The target was a bacterial HTH gntR-type domain-containing protein: MHPMKDVRELQMTRHAIKERSIMTTPPTSAAGGSPRTNASSSTPVSTASASAGDTSTARVDVAEWLAQAIFENRYPPGSLIPRELDLCDQHAQSRATVRTAIQSLVNAGILTRTTGQGTRVNPLSEWHLLDPRVTGWMTRYAMPHPQLARDIYAFRISIEPFVAALAATEATAQDLSAIEQAYDGMAAAVHGGSAMEEFDRADIAFHDAIFAATHNVIWAQLGHVLKPSISLLVATSNHNASELGDSLGRHRAVMEAIRLRQPDAAHAATLHVLDRTGQDLGLAMPAASEGSHPAGRAQEPLELLRRFGQLPSLSAPLSSE

The starting design was a 63-residue minibinder: SDDEEMEEFAKFVVEEIVEDLEEGDLDFAEEVGKQFAKYAKTKKQKEMVVSALVQAVLKYLSQ

The predicted pose of the binder on its target:
Amino acid sequence: MHPMKDVRELQMTRHAIKERSIMTTPPTSAAGGSPRTNASSSTPVSTASASAGDTSTARVDVAEWLAQAIFENRYPPGSLIPRELDLCDQHAQSRATVRTAIQSLVNAGILTRTTGQGTRVNPLSEWHLLDPRVTGWMTRYAMPHPQLARDIYAFRISIEPFVAALAATEATAQDLSAIEQAYDGMAAAVHGGSAMEEFDRADIAFHDAIFAATHNVIWAQLGHVLKPSISLLVATSNHNASELGDSLGRHRAVMEAIRLRQPDAAHAATLHVLDRTGQDLGLAMPAASEGSHPAGRAQEPLELLRRFGQLPSLSAPLSSE
Amino acid sequence: SDDEEMEEFAKFVVEEIVEDLEEGDLDFAEEVGKQFAKYAKTKKQKEMVVSALVQAVLKYLSQ
């Protein structure tokens, strides 16, 4: 089976449609992205380099060190990281180990190697923010860059109101119980004088339960991918909030709208939660204008994702892990 | 390897769907995604397809 042949057929069909319809519209690069011809070969079995000795203080995880330095803005976008030889000396590691570490950040869109010019931190627009490795680094090393916080917040505004509206339609009784249980956990944390971490955990569980209530494999995977970023913003905004009682009221409004099967109300209540999150983070809600507001742009593409989640080849149960 | 070929295919599909969405060509974006989903035979391949489809839409929304 040749996947590239099937995509090429789709490209040819798309070209034919565009040529029949439009003779005056500028051609787009929509068909100009040639599939990269990759001479895939059997890779020789590479010998894995093993670290000598294993203590956390002498940890030789150069990729983690680089990620931490970059996320803490010691190497901002556009800057050069240390040369490979300097990293070898700093971490007492082989060139092969250092190159592997750099390559992992290159694969995540964070770094670019340029022959003769070193290794440079990419603009944030090129970072693969949904790569599990990147989301893991964000969780461990905080969110040091204001643009990253704004981008994650914009994703939340585009997606979570739609998810809550879908949950209002699709939630089972068991889903509603899970959402309520998470809300009760938040309320208990406020009343019991629990540490902020307990409130944060319940808040995150509340969002997780709403994603699960969509009953869609695509939305479930989206929830897993976004969870580290959502968790970081939840914890940060709760830390900055003046009082958590108002947060309970806003979350209750979301839960009640879902329980009452009111998609539009669930959407609006979720936007209200996110507006206050923005205030607590010092971020402005994106301006609402028709066609340019992220939420207004999101409806058709997110509906497309919902349809993908119903495809037979994707909707079969995945193994629990 | 098959998995390396799937990764290259996924990158191409992401770019194609983003372009389709930018042009308002929702039906063609859907057809590209359906064709790509046909290749999801293993658990790892299903994860790759789902990740690519999600990435394409989120990339479009981030612009």

The binder's three helices lay across a mostly helical site. Helix 1 and part of helix 2 met the target's N-terminal stretch around V7, L10 and R14. Helices 2 and 3 followed target residues R297 to L318, and helix 3 also reached a hydrophobic patch including L130, F155 and L222. Every structure and binding outcome here is a prediction, with no measurement behind it.

The first candidate was F9L+L26F+K46R. Binder F9 had rested on target P3 and V7, L26 on E300 and L304, and K46 on L318. The calculation favored it, and it became the parent sequence. In a shifted pose, L9 had no steady partner, F26 lay against target E300 and P301, and R46 hydrogen-bonded to the backbone of target S313, L314 and A316. Arginine's guanidinium can reach several carbonyls at once, a plausible benefit, though the changes were not tested separately.

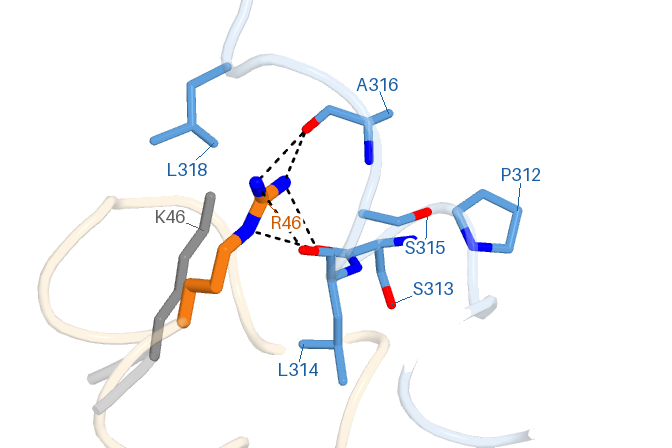
K46R beside target S313, L314, A316 and L318, with the old side chain gray, the new one orange and the target blue. Throughout, dashed lines are the polar contacts of just the one model drawn; the description keeps to bonds found in a majority of the models.

In E23K+K38L, binder E23 had no steady contact and K38 only grazed target S313. The result was more likely to bind, by the model, and was carried forward. Neither new side chain gained a partner, but the pose moved, bringing binder V54 onto target L130 and K59 into a salt bridge with E126. Any benefit seems to have been indirect.

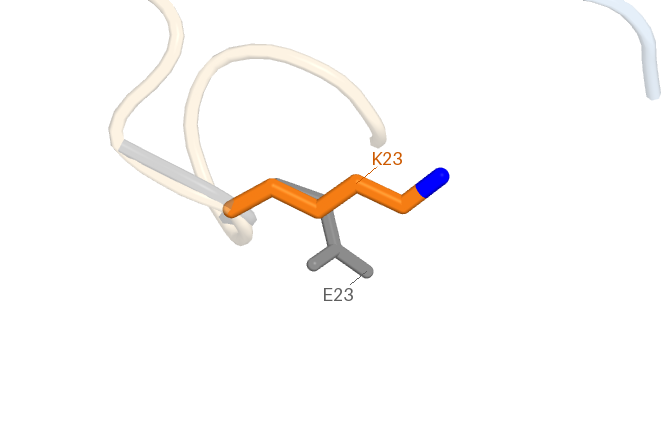
E23K, with the old binder laid onto the new pose and no target residue close enough to draw.

F26E+L38K+Y60F altered binder F26, on target E300 and P301; L38, skimming S313; and Y60, on P301 with a backbone hydrogen bond to R297. It was disfavored by the calculation. F60 kept those contacts, but E26 left P301 and put a negative charge beside target E300, probably a repulsive pairing.

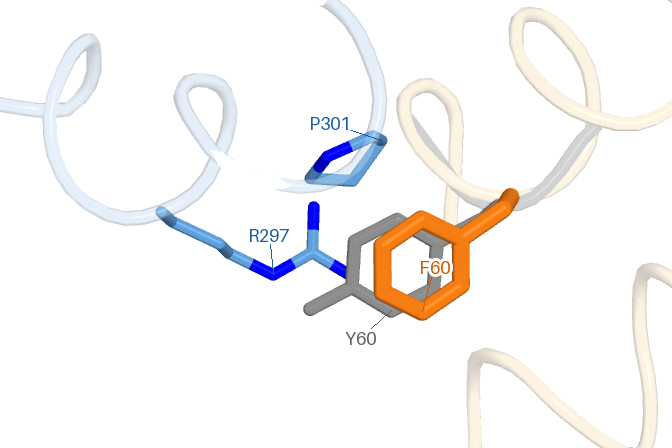
Y60F with target R297 and P301.

Next came E7S+S51R+Q55K. Binder E7 had no steady partner, S51 touched target L130, and Q55 brushed S125, E126 and H128. The model made this much less likely to bind. R51 stayed on L130, and K55 formed a salt bridge with target E126 while binder K59 lost its own. That exchange hardly explains so large a drop.

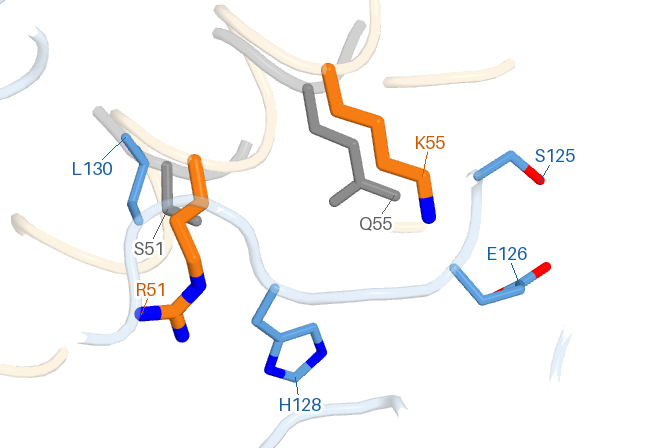
Q55K and S51R near target S125, E126, H128 and L130.

E16Y+L61D replaced binder E16, then without a steady contact, and L61, which sat among target A298, P301 and L302 and bonded to R297 through the backbone. The calculation disfavored the pair. Y16 reached target L10 and T13, but D61 scarcely met A298 and P301. A carboxylate probably suited that nonpolar surface poorly.

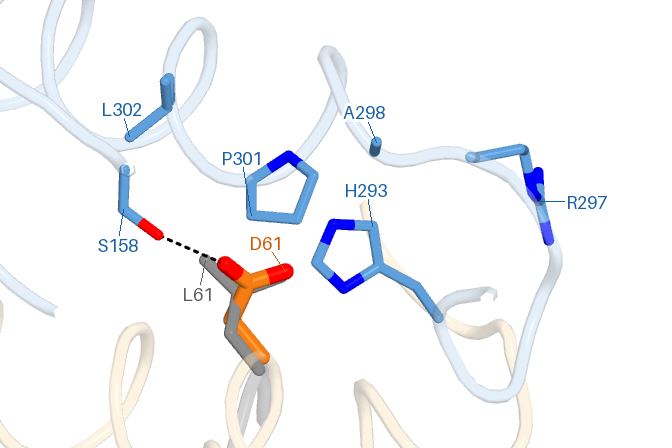
L61D among target R297, A298, P301 and L302.

In E22K+Q35K+L38K, binder E22 had no regular partner, Q35 lay on target V7 and L10, and L38 grazed S313. This candidate was favored by the calculation and became the parent sequence. K35 kept L10 and hydrogen-bonded to target T13, while K22 and K38 added no contacts. As the pose shifted, binder F12 gained target L10 and V54 gained L305. Lysine's nonpolar stem and polar tip may have suited the neighboring leucine and threonine.

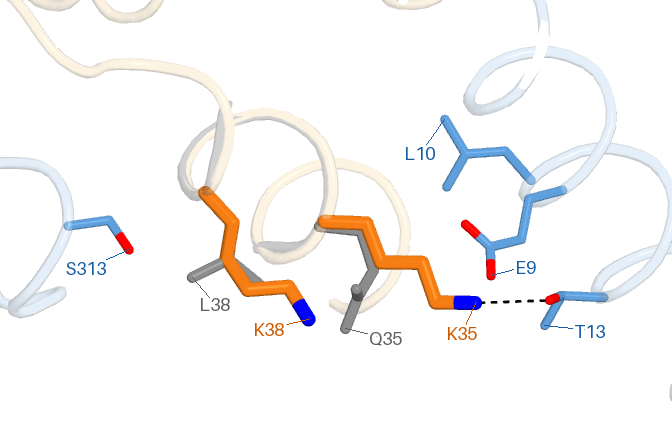
Q35K and L38K with target E9, L10, T13 and S313, the old binder laid onto the new pose.

F12Y+F26L+R46K involved binder F12, on target V7, L10 and Q11; F26, on E300 and P301; and R46, bonded to the backbone of S313, L314 and A316. Binding became far less likely, by the model. Y12 had no steady contact, L26 lost P301, and K46 kept only the hydrogen bond to S313. Even these conservative changes each gave something up, and the losses may have added together.

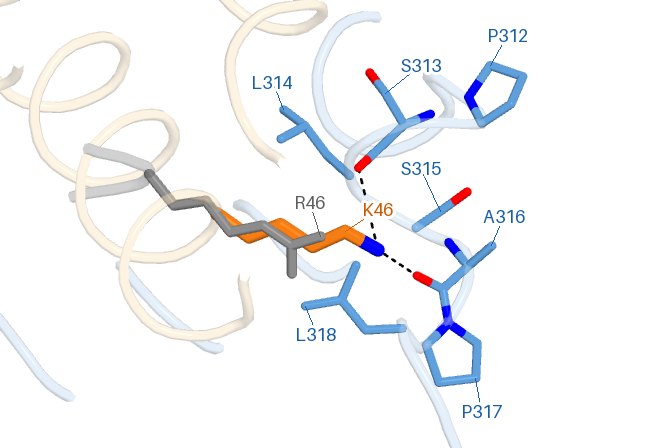
R46K beside the target stretch from P312 to L318.

E5Q+L61N changed binder E5, which touched target P3, and L61, which touched A298 and bonded to R297. The calculation disfavored it. Q5 left P3, and N61 lay on target P301 without the R297 bond. As with aspartate, a short polar side chain seemed a poor substitute for leucine.

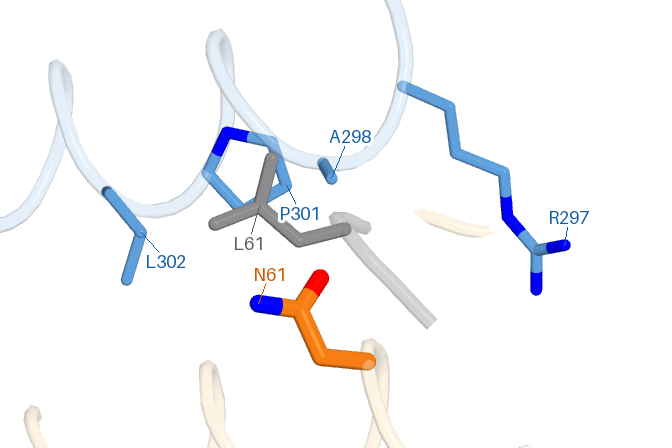
L61N with target R297, A298, P301 and L302.

In E7R+R46Y+Y60H, binder E7 had no steady partner, R46 held the target backbone around L314, and Y60 hydrogen-bonded to R297 and lay against it and P301. This was strongly disfavored by the calculation. Y46 met target V217, Q221, L314 and L318 but made no hydrogen bonds, and H60 kept only P301. Extra packing apparently could not replace the polar contacts at both ends of helix 3.

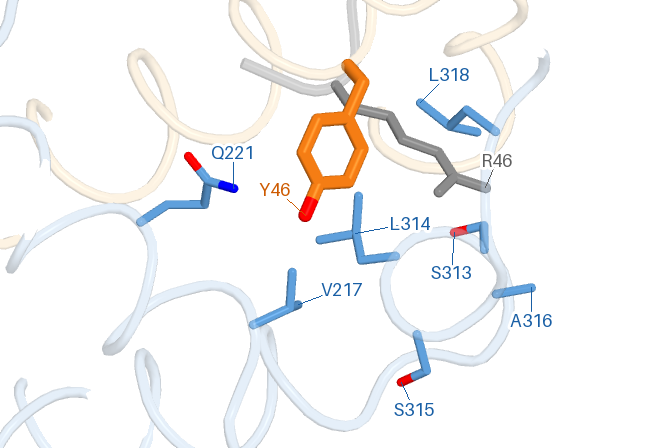
R46Y among target V217, Q221, L314 and L318.

K44Y+L53F+Y60E took in binder K44, with no steady contact; L53, against target F308; and Y60, on R297 and P301. By the model, it was far less likely to bind. No reliable pose emerged, so crowding by F53 and loss of the ring at 60 are only possible explanations.

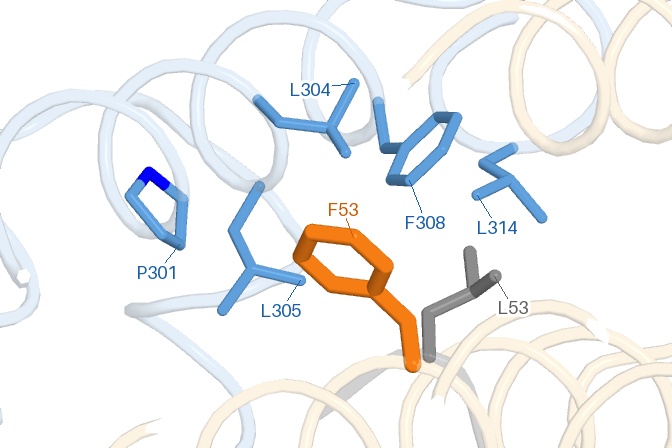
L53F near target L304, L305 and F308, with the variant laid onto the earlier design's pose.

For E7K+F12I+E30K, binder E7 was unpartnered, F12 covered target V7, L10 and Q11, and E30 lay on L304 and formed a salt bridge with R307. The calculation heavily disfavored this candidate and could not place it with confidence. Lysine at 30 would face a like charge in target R307, which may have contributed.

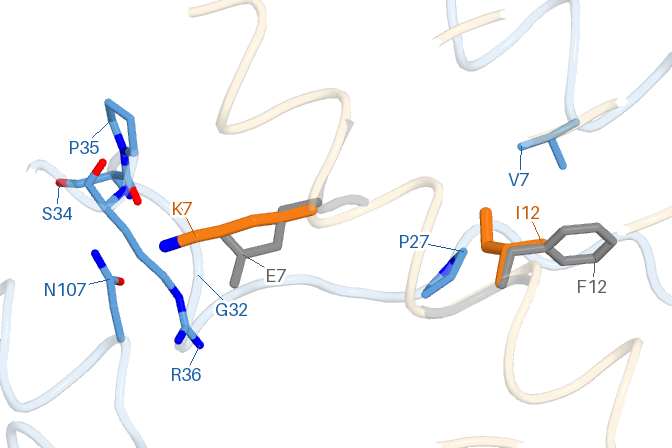
F12I and E7K near target V7, S34, P35 and R36, with the variant laid onto the earlier design's pose.

F28M+R46Q+L53I altered binder F28, on target I17; R46, on the backbone around L314; and L53, on F308. It came out much less likely to bind, by the model. I53 kept F308 and Q46 still bonded to S313 and A316, but the L314 bond went and M28 had no steady contact. Losing the aromatic ring and the guanidinium may both have mattered.

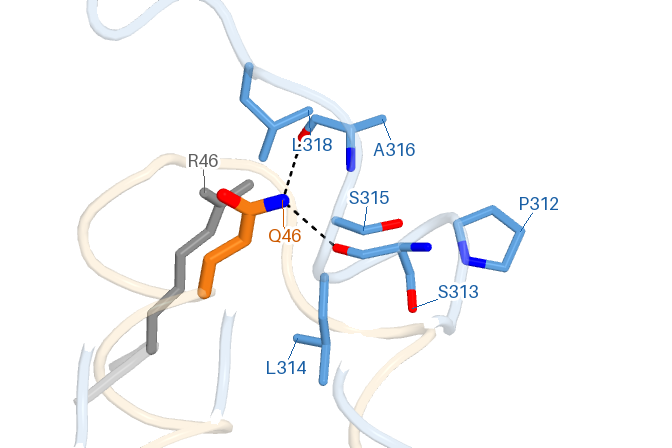
R46Q beside target S313, L314, A316 and L318.

L9E+F28M changed binder L9, then resting on target V7, and F28, on I17. It was strongly disfavored by the calculation. Neither replacement held a steady contact, suggesting that these hydrophobic contacts with the target's N-terminal helix mattered even with R46 intact.

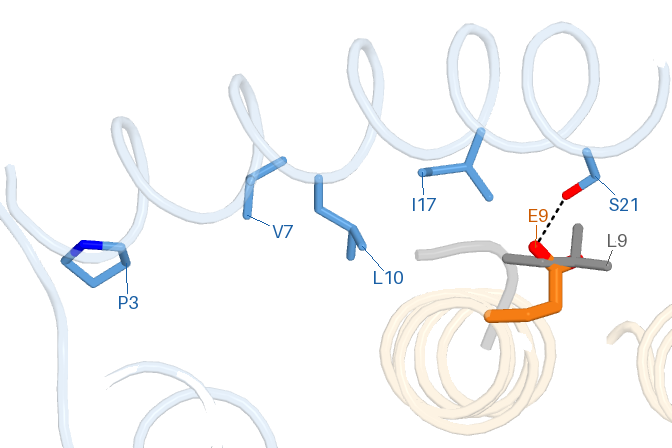
L9E with target P3, V7, L10 and I17.

In F26L+R46K+Q55K, binder F26 lay on target E300 and P301, R46 bonded to the backbone around L314, and Q55 brushed L130. The model rated binding far less likely. L26 again lost P301, K46 only skimmed S313 and L314, and K55 found no partner. The repeated losses supported roles for F26 and R46 without separating them.

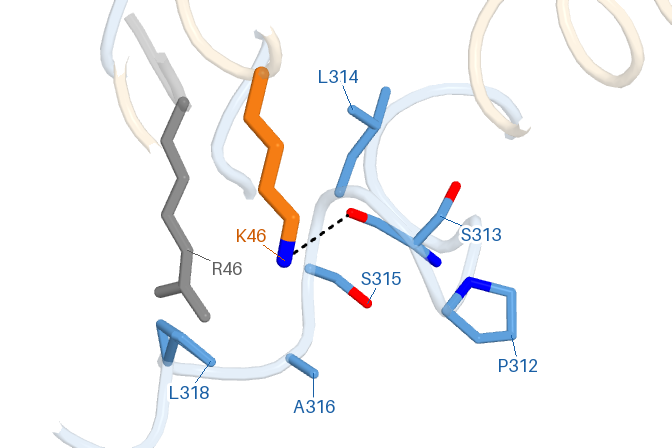
R46K near target S313, L314, S315 and A316.

K11E+D20A replaced binder K11, which had no steady partner, and D20, which formed a salt bridge with target R14. The calculation disfavored it by a wide margin. Neither new residue made a steady contact, and binder V54 slipped off target L130, L222 and L305. The salt bridge may have helped hold the whole pose.

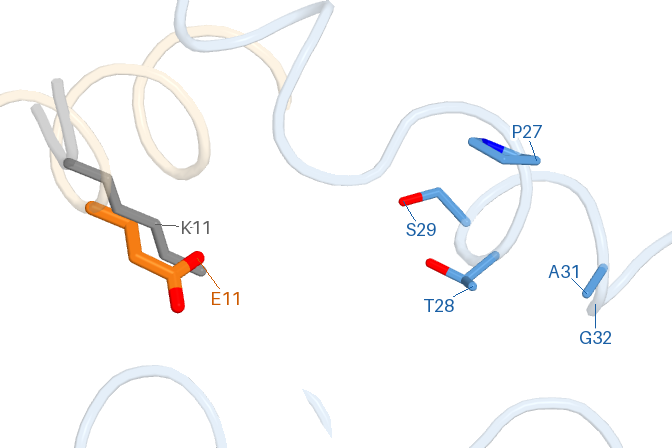
K11E near target P27, T28, S29, A31 and G32.

E30D+A40L+R46K involved binder E30, paired with target R307; A40, grazing S313; and R46, on the neighboring backbone. This candidate was much less likely to bind, by the model, and had no dependable pose. Aspartate's shorter reach, leucine's bulk or lysine's reduced hydrogen bonding could each have been responsible.

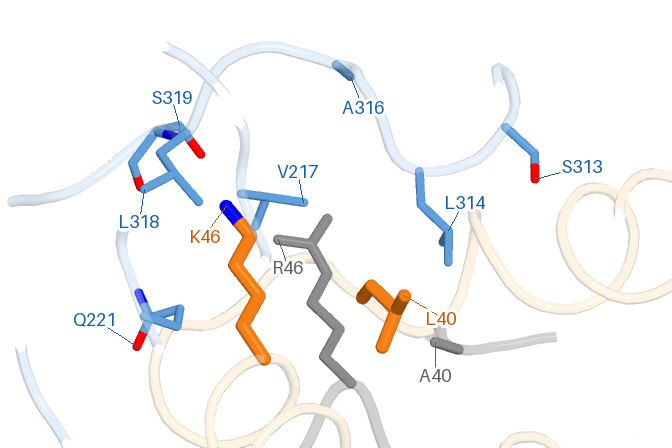
R46K and A40L near target Q221, S313, L314 and L318.

In F26K+A29L+L61Y, binder F26 covered target E300 and P301, A29 brushed L304 and F308, and L61 met A298 and R297. The calculation strongly disfavored it. Yet K26 formed a salt bridge with E300, L29 rested on L304, and Y61 reached target F155, S158, I159, P301 and L302. Meanwhile the pose shifted, and binder F12, V54 and L58 lost target L10, L305 and I159, respectively. The local gains may have come at the expense of the wider fit.

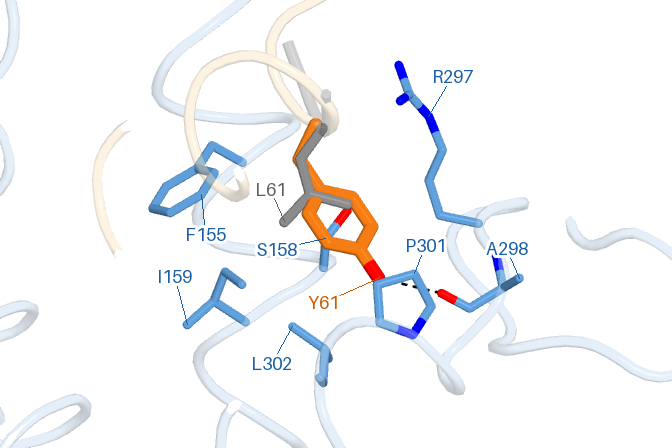
L61Y among target F155, S158, I159, P301 and L302, with the old binder laid onto the new pose.

The best design overall carried F9L+E22K+E23K+L26F+Q35K+K46R, with position 38 back at lysine. Its interface was confidently predicted, and it was far more likely to bind than the start, by the model: SDDEEMEELAKFVVEEIVEDLKKGDFDFAEEVGKKFAKYAKTKKQREMVVSALVQAVLKYLSQ

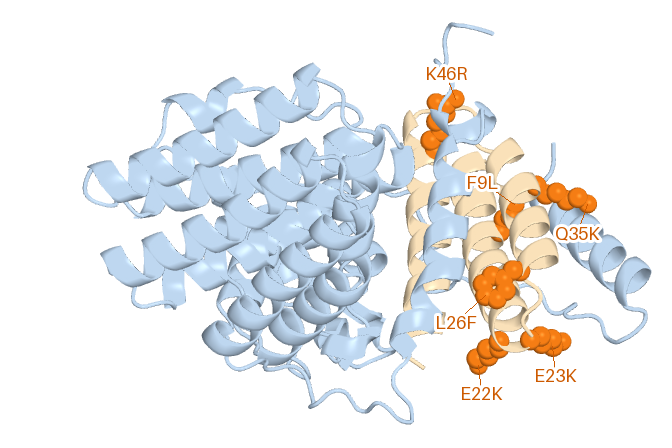
The final complex, with the target pale blue, the binder pale orange and side chains that differ from the start as orange spheres.

For this target, the predictions favor a hydrophobic face on helix 3, with binder V49, V50, L53, V54, V57 and L58 against target L314, I218, F308, L305, L222, L130 and F155, although only position 53 of these was varied. At one end they favor binder R46, bonded to the target backbone, and at the other Y60 and L61 beside target R297. Elsewhere they favor binder L9, F12 and F28 on the target's N-terminal helix, F26 over target P301, and K35 at target L10 and T13. Acidic binder residues D20 and E30 suit target R14 and R307.

The predictions argue against replacing R46, even with lysine, putting short polar residues or tyrosine at 61, removing the rings at 12, 26 and 28, or gaining local contacts while loosening the wider fit. Because every candidate combined changes, each of these preferences is an inference.